# Reading an antibody interface with a YopX domain protein

The target is a YopX protein domain-containing protein: MIPKFRAYINMHKKIVDVQEINYKHKEIVWENGRYLEVDFFKDIELLQSTELFDKNGTEIFEGDIVTAMSEGIKGTGVVKRRIDGYWFMYPAWKNGQSWKLAVNEQGDTDVEIIGNKFKDSHLLGEE

The starting antibody Fv, with each chain numbered sequentially, is: VH: QVQLQQSGPRLVRPSQTLSLTCAISGDSISTSYIQWSWIRQSPSRGLEWLGRTFYYDGFENEYAVSVKSRITVNPDTSRNQFTLQLNSVTPEDTALYYCARARLTRRSSNFDYWGQGTLVTVSS VL: QSALTQPASVSGSPGQSITISCTGTSSNIGGDYYVTWYQQHPDKAPKVLLYYDSERPSGVSSRFSGSKSGNTASLTISGLQAEDQADYHCSSRANPDEPVFGGGTKLTVL

Computed backbone of the complex, before any changes:
């Protein structure tokens, strides 16, 4: 499976789909209408696909803000990759616990995407 | 490997139409995000971009302000080539004409492949 | 008159370093546009030497380096060699969003 990325473009304050990654030149290429745009790694934040889907069938990316229910308690967190390779939501609960994204047999999760950390960071401060 | 091969007459009389052809091998004229340009060079003006054609849901053309009233660039997918037509030429249009390719990027044009050049003299 | 200003000629001796300037405005080099440098030997088409202000294509010697500050881009050639004798062109984009070139610089290696 080839990893799939989006990027947050710092200058434009938006998330775009990455068409090319050039590690030698430390740049990405993305489509902006009929033009290609080139941005360097230092000017963006790469956001990896989890290859998992929320309960509505939407693909989950690193940096998404998701909600989930556990034992009657609603958790909200940012999707991050832990050093061991698993995808977690951080912080998932008021007590600061994290929660691993679990999947069913179809690769779907029980979480719901409600925003992203760049535009909707205020959602992380709410209960 | 991409190669650009130019052809066309080298002597054109004033008031006539200068017409050049650039044949493409190793790439397609309809490749997305690629521009196909004409650039000329003279001792007095140096390198001068004239215009381009590119494919984005159909062919589009863009021309330099200095020549836009006289220039046409025509893509030909069946022959995988594009032409330059420059009308009403004067001796000031005498130059070495190049076709060239670049990725169609907003913040730069990096012409990575060039034709061999055609010296066109406009004289009676 | 060219949109970008280059010195008409520069010269140097083998082993020296030389710098070629390319000056534009806030509407091109000083704005959101990259500079491309081309090397052109006699009777040859131009060849990309540097792009995106300072990136070298595969096969271009590290003796060639580029920089940009404000409205001015610079090409530096260190360890000058006889084969570096050529014309050098800078390029950028300008409103209404078309490619523009400097007037060119003839480098002579003495």
């Amino acid at each position: 499976m080839i990893p799939k990325f989006r990027a947050y473009i710092n200058m434009h304050k938006k998330i775009v789909d990455v068409q090319e990654i050039n590690y030698k030149h430390k740049e990405i290429v993305w489509e902006n209408g009929r033009y290609l745009e080139v941005d360097f790694f230092k000017d963006i934040e790469l956001l990896q696909s989890t290859e998992l889907f929320d309960k509505n069938g939407t693909e989950i990316f690193e940096g998404d803000i998701v909600t989930a229910m556990s034992e009657g308690i609603k958790g909200t967190g940012v999707v991050k990759r832990r050093i061991d390779g698993y995808w977690f939501m951080y912080p998932a609960w008021k007590n600061g616990q994290s929660w691993k994204l679990a999947v069913n047999e179809q690769g779907d999760t029980d979480v719901e995407i409600i925003g992203n950390k760049f535009k909707d960071s205020h959602l992380l401060g709410e209960e | 490997q991409v190669q650009l091969q130019q052809s066309g007459p080298r002597l054109v009389r004033p008031s006539q139409t200068l017409s050049l052809t650039c044949a493409i091998s190793g790439d397609s004229i309809s490749t997305s995000y690629i521009q196909w340009s004409w650039i000329r060079q003279s001792p007095s003006r140096g390198l001068e971009w004239l215009g381009r054609t590119f494919y984005y849901d159909g062919f589009e053309n863009e021309y330099a302000v200095s020549v836009k009233s006289r220039i046409t660039v025509n893509p030909d997918t069946s022959r995988n080539q594009f032409t330059l037509q420059l009308n009403s030429v004067t001796p000031e249009d005498t130059a070495l004409y190049y076709c060239a390719r670049a990725r169609l990027t907003r913040r730069s044009s990096n012409f990575d492949y060039w034709g061999q050049g055609t010296l066109v003299t406009v004289s009676s | 008159q060219s949109a970008l200003t280059q010195p008409a000629s520069v010269s140097g001796s083998p082993g020296q370093s030389i710098t070629i300037s390319c000056t534009g405005t806030s509407s091109n080099i000083g704005g959101d546009y990259y500079v491309t440098w081309y090397q052109q030997h006699p009777d040859k088409a131009p060849k990309v030497l540097l792009y995106y202000d300072s990136e070298r294509p595969s096969g271009v010697s590290s003796r060639f380096s580029g920089s940009k500050s404000g409205n001015t881009a610079s090409l530096t050639i260190s360890g000058l060699q006889a084969e570096d004798q050529a014309d050098y062109h800078c390029s950028s984009r300008a409103n209404p969003d078309e490619p523009v070139f400097g007037g060119g610089t003839k480098l002579t290696v003495l």

Every structure and every effect on binding described here is a computed prediction, not a measurement.

## The light chain beside target H25 and E27

Light E55 in CDR-L2 only grazes target H25 and F40, and light R93 in CDR-L3 grazes target Y35. Should we expect light E55R + light R93K to leave binding intact, or alter it? The prediction is that binding improves, so this candidate becomes the parent sequence. Light R55 lies against target H25, hydrogen-bonds to it and forms a salt bridge with target E27, while light K93 remains marginal. Elsewhere, target R34 pairs with light D97 but nears the like charge of heavy R52. Removing an acid near target E27 plausibly helps, though the two changes cannot be separated.

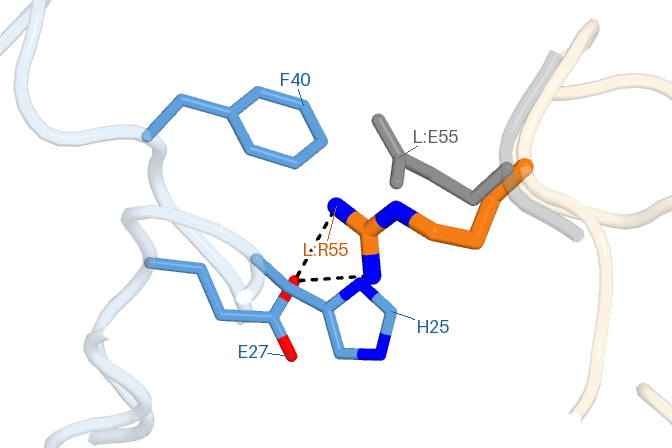
Light E55R beside target H25, E27 and F40, with the old side chain gray, the new one orange and the target's residues blue. Only one of the repeated predictions is pictured each time, with dashes for its possible hydrogen bonds; the discussion ignores those that don't recur across predictions.

What does light R55I do to predicted affinity, given the arginine's bonds to target H25 and E27? It leaves it about where it was, and the parent sequence stands. Isoleucine rests on target H25 without either polar bond, so the salt bridge appears dispensable.

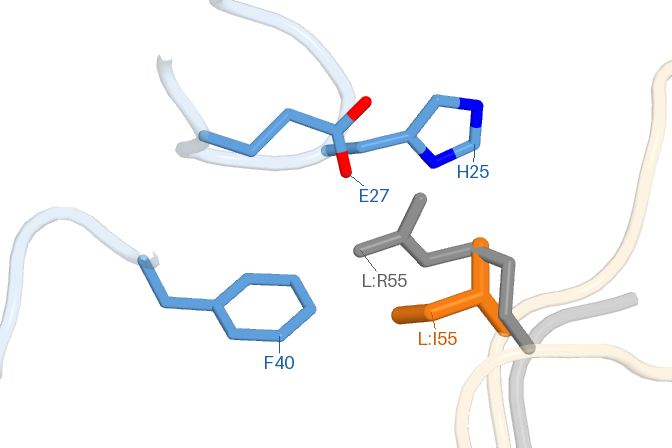
Light R55I beside target H25, E27 and F40.

## CDR-H1 and CDR-H3 along target E31 to V38

Heavy Y33 in CDR-H1 nestles among target E31, R34, Y35 and L36, hydrogen-bonding to target E31 and the backbone of target G33. Is heavy Y33F expected to increase affinity? No, little difference is expected, and tyrosine stays. Phenylalanine keeps the packing but loses those hydrogen bonds, and heavy R106 loses its backbone bond to target L36. The ring seems to matter more than its hydroxyl.

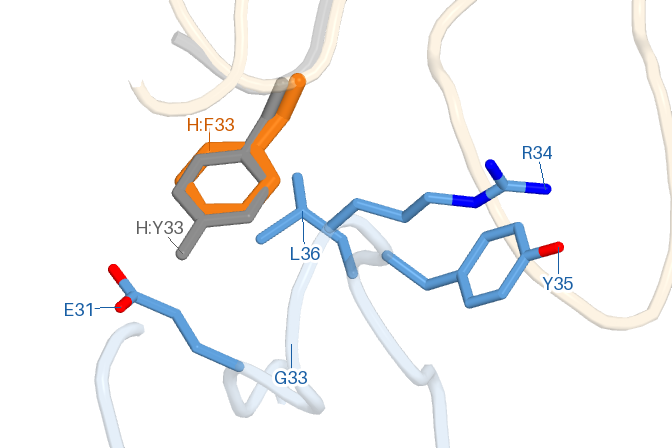
Heavy Y33F among target E31, G33, R34, Y35 and L36.

Heavy T105 in CDR-H3 leans on target L36. Following heavy T105I, how does the candidate compare with the parent sequence? It is predicted to bind better, and the change is carried forward. Isoleucine meets target V38 instead, and a nonpolar side chain probably suits this hydrophobic stretch of strand. Meanwhile, light D97 loses its bonds to target R34 and Y35, and heavy R52 no longer sits close to target R34.

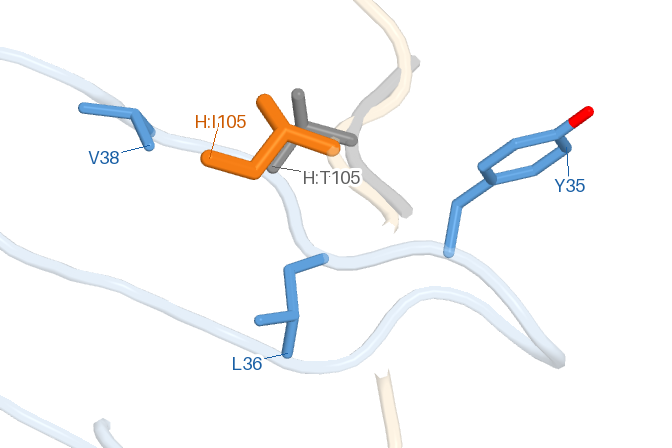
Heavy T105I with target Y35, L36 and V38.

Heavy R106 in CDR-H3 lies along target Y35 and E37, with a salt bridge to the latter and a backbone hydrogen bond to target L36. Heavy Y33 still bonds to target E31 and G33. Would heavy Y33F + heavy R106E be expected to bind less well than the parent sequence? Yes, weaker binding is predicted, and the pair is dropped. Heavy F33 again packs without hydrogen bonds. Heavy E106 keeps the backbone bond but sets a negative charge beside target E37. Since heavy Y33F alone is tolerated in the earlier parent sequence, the charge reversal is the likely cause.

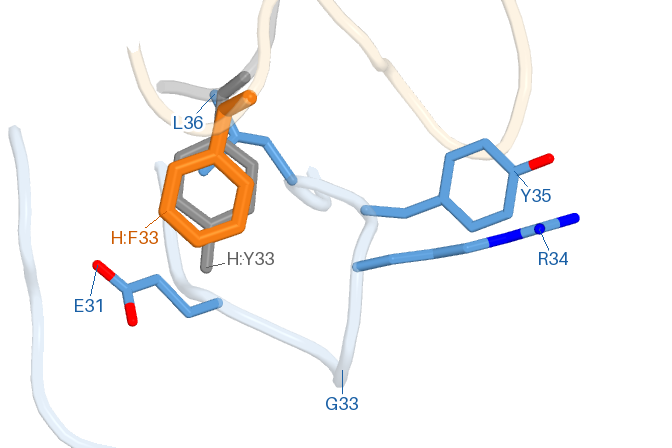
Heavy Y33F, one change of the pair, with target E31, G33, R34, Y35 and L36.

## CDR-H2 at the target's G33 and R34 loop

Heavy Y56 in CDR-H2 covers target G33 and R34. In short, what is the expected effect of heavy Y56Q? Essentially none is expected, so the parent sequence holds. Glutamine touches target R34 and hydrogen-bonds to its backbone, and light D97 regains its bond to target Y35. An aromatic ring seems optional here.

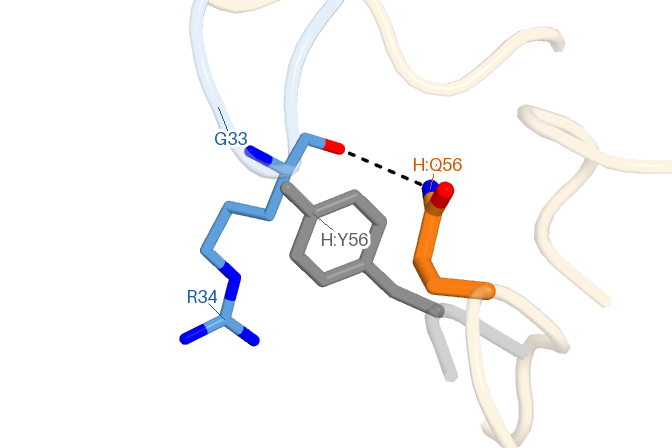
Heavy Y56Q beside target G33 and R34.

Should we expect heavy Y56F, which takes the hydroxyl off that same ring over target G33 and R34, to leave binding intact? Yes, modelled binding is much the same, and the change is not kept. Phenylalanine covers both residues too, suggesting that the hydroxyl adds little.

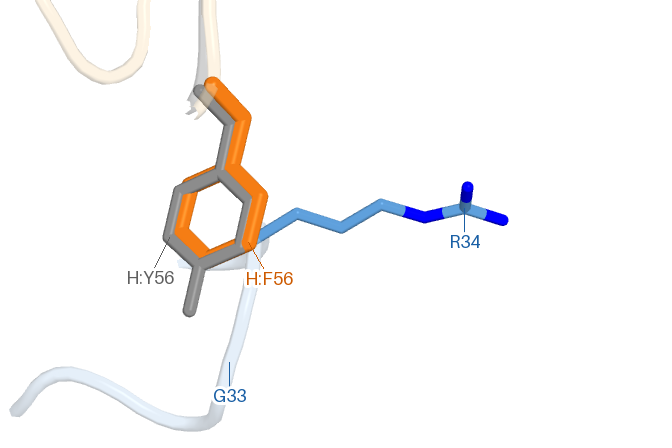
Heavy Y56F beside target G33 and R34.

Heavy F54, also in CDR-H2, joins heavy Y56 against target R34. What does heavy F54Y + heavy Y56P do to predicted affinity? It hardly moves it, and the parent sequence remains. Heavy Y54 adds a hydrogen bond to its contact with target R34, while the proline finds no lasting contact. Target R34 trades its salt bridge with heavy E60 for one with light D97, which also bonds to target Y35. Gains may offset losses, or these contacts may simply count for little.

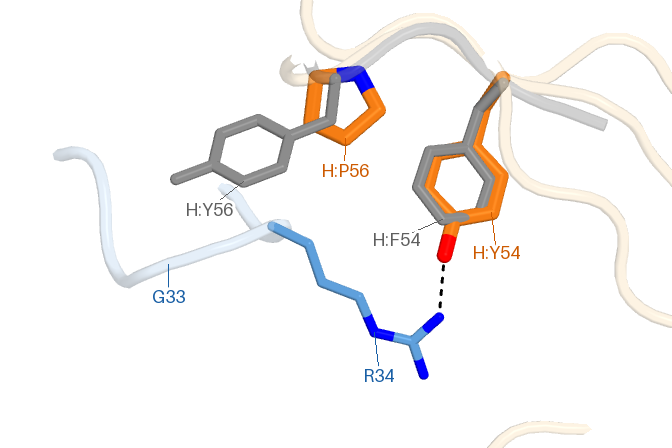
Heavy F54Y + heavy Y56P beside target G33 and R34.

## Both chains around target Y35, V38 and H25

Light R55 touches target H25 and pairs with target E27, while light D97 in CDR-L3 rests on target Y35. Is light R55K + light D97L expected to increase affinity? No, it is expected to stay about level, and neither change is retained. Lysine bonds to the backbone of target H25 and reaches target F40, and leucine keeps the contact with target Y35. Among other shifts, heavy E62 exchanges its salt bridge with target R34 for a hydrogen bond to target Y35. The interface seems able to absorb this rearrangement.

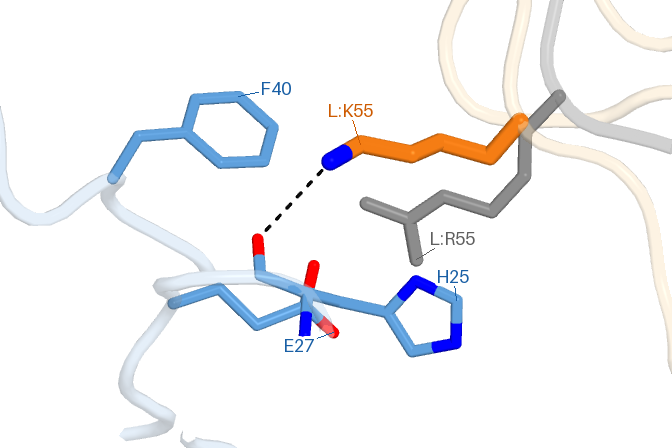
Light R55K beside target H25, E27 and F40.

Return to heavy Y33, which packs against target E31 and R34 through L36, and bonds to target E31 and G33. Following heavy Y33H, how does the candidate compare with the parent sequence? It is computed to bind comparably, and tyrosine remains. Histidine preserves the packing and the bond to target G33, though not the one to target E31. Again, a flat ring appears sufficient.

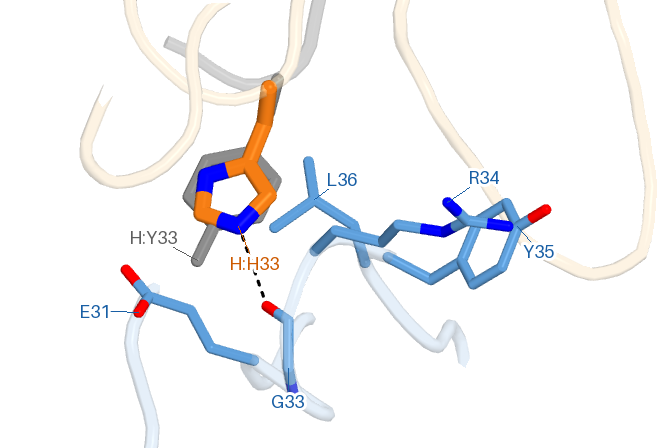
Heavy Y33H among target E31, G33, R34, Y35 and L36.

Now take that same heavy Y33 together with light Y34 in CDR-L1, which only brushes target F40. Would heavy Y33L + light Y34I be expected to bind less well than the parent sequence? Yes, predicted binding is weaker, and the candidate is set aside. Heavy L33 still meets target E31, R34 and L36, but loses target Y35 and the hydrogen bonds. Light I34 has no consistent contact. Losing either aromatic ring could be responsible.

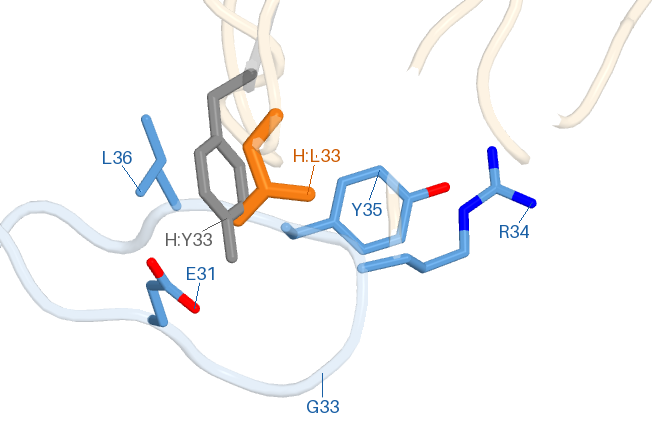
Heavy Y33L among target E31, G33, R34, Y35 and L36.

Heavy I105 sits against target V38, and light R55 against target H25 and E27. What is the expected effect of heavy I105D + light R55T? It is expected to diminish binding, so the parent sequence stands. Aspartate merely skims target Y35, L36 and V38, while threonine keeps target H25 without the salt bridge. Other candidates lose that bridge harmlessly, so suspicion falls on the charge placed beside a hydrophobic patch, although neither change is tested alone.

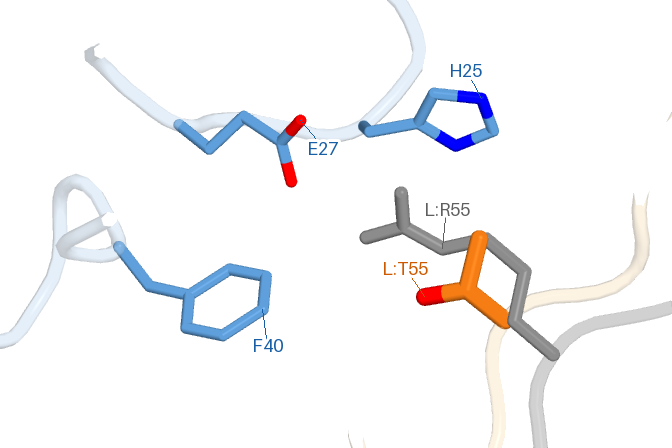
Light R55T beside target H25, E27 and F40.

Should we expect heavy I105V, which shortens the side chain touching target V38, to leave binding intact or alter it? Predicted binding stays intact, and isoleucine is retained. Valine makes only glancing contact with target Y35, L36 and V38, so the contacts do not explain why it does as well. Nonpolar character may matter more than reach.

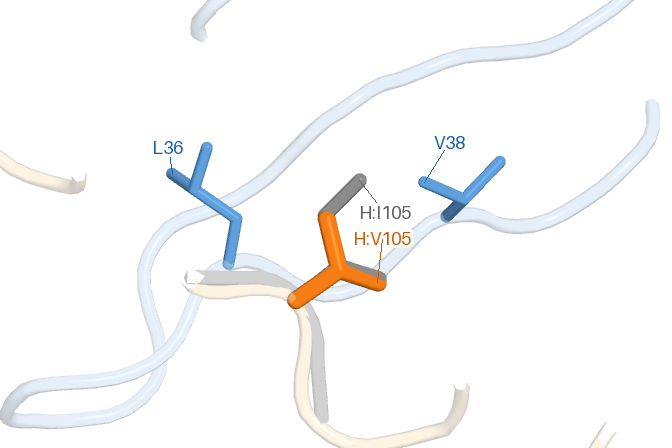
Heavy I105V with target L36 and V38.

## CDR-L1 and CDR-L2 facing target F40 and H25

Light Y34 scarcely reaches target F40. What does light Y34W do to predicted affinity? It raises it, and this candidate becomes the parent sequence. Tryptophan settles against both target V38 and F40, its larger ring system probably covering hydrophobic surface that tyrosine leaves open.

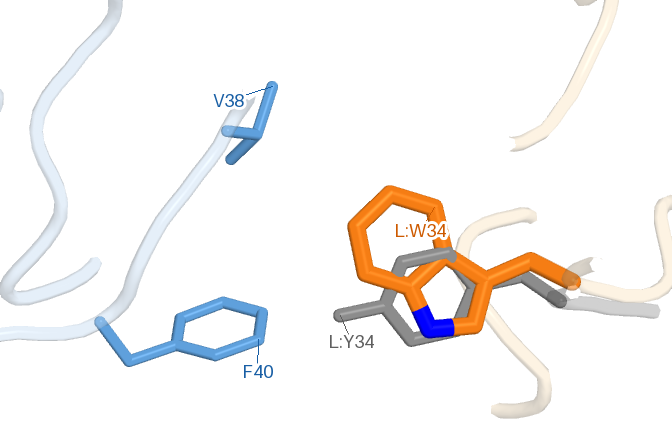
Light Y34W with target V38 and F40.

Light R55 still rests on target H25 and pairs with target E27. Is light R55Q expected to increase affinity? No, similar affinity is expected, and arginine stays. Glutamine touches target H25 and hydrogen-bonds to both residues, another sign that a positive charge is unnecessary here.

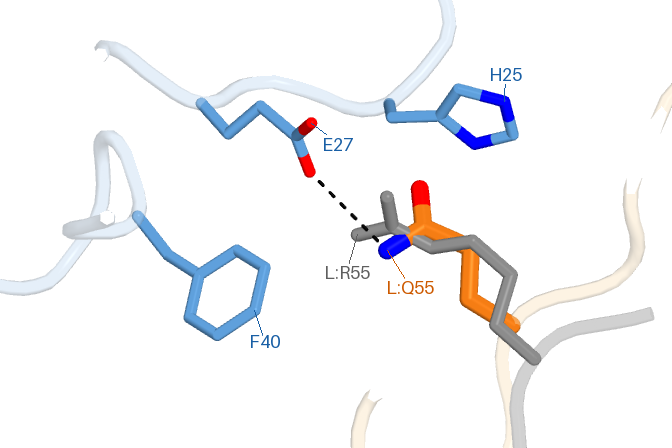
Light R55Q beside target H25, E27 and F40.

## The whole interface

The best design carries heavy T105I + light Y34W + light E55R + light R93K. It is predicted to bind far better than the start, with moderate confidence in the modelled interface.

Its sequence is: VH: QVQLQQSGPRLVRPSQTLSLTCAISGDSISTSYIQWSWIRQSPSRGLEWLGRTFYYDGFENEYAVSVKSRITVNPDTSRNQFTLQLNSVTPEDTALYYCARARLIRRSSNFDYWGQGTLVTVSS VL: QSALTQPASVSGSPGQSITISCTGTSSNIGGDYWVTWYQQHPDKAPKVLLYYDSRRPSGVSSRFSGSKSGNTASLTISGLQAEDQADYHCSSKANPDEPVFGGGTKLTVL

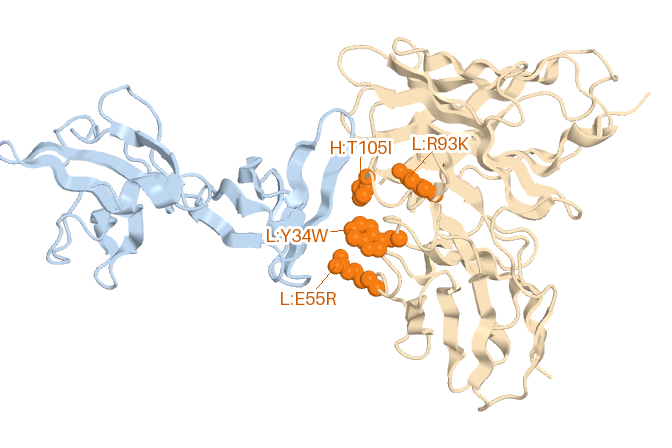
The final complex, with the target pale blue, the binder pale orange and the side chains that differ from the start as orange spheres.

What, then, does this target want? In the model, CDR-H3 holds the target's strand through backbone bonds from heavy L104 and R106 to target L36, while heavy R103 pairs with target E20. Around this core, the predictions favor isoleucine or valine at heavy 105 and tryptophan at light 34, facing the hydrophobic patch of target L36, V38 and F40. Less directly, paired changes support arginine at heavy 106 opposite target E37, and an aromatic ring at heavy 33.

Heavy 56 tolerates varied side chains, as does light 55, where isoleucine and glutamine match arginine. The predictions argue against acids at heavy 105, heavy 106 and possibly light 55, and against replacing the rings at heavy 33 and light 34 together with aliphatic side chains, though each of these cautions rests on a candidate with two changes.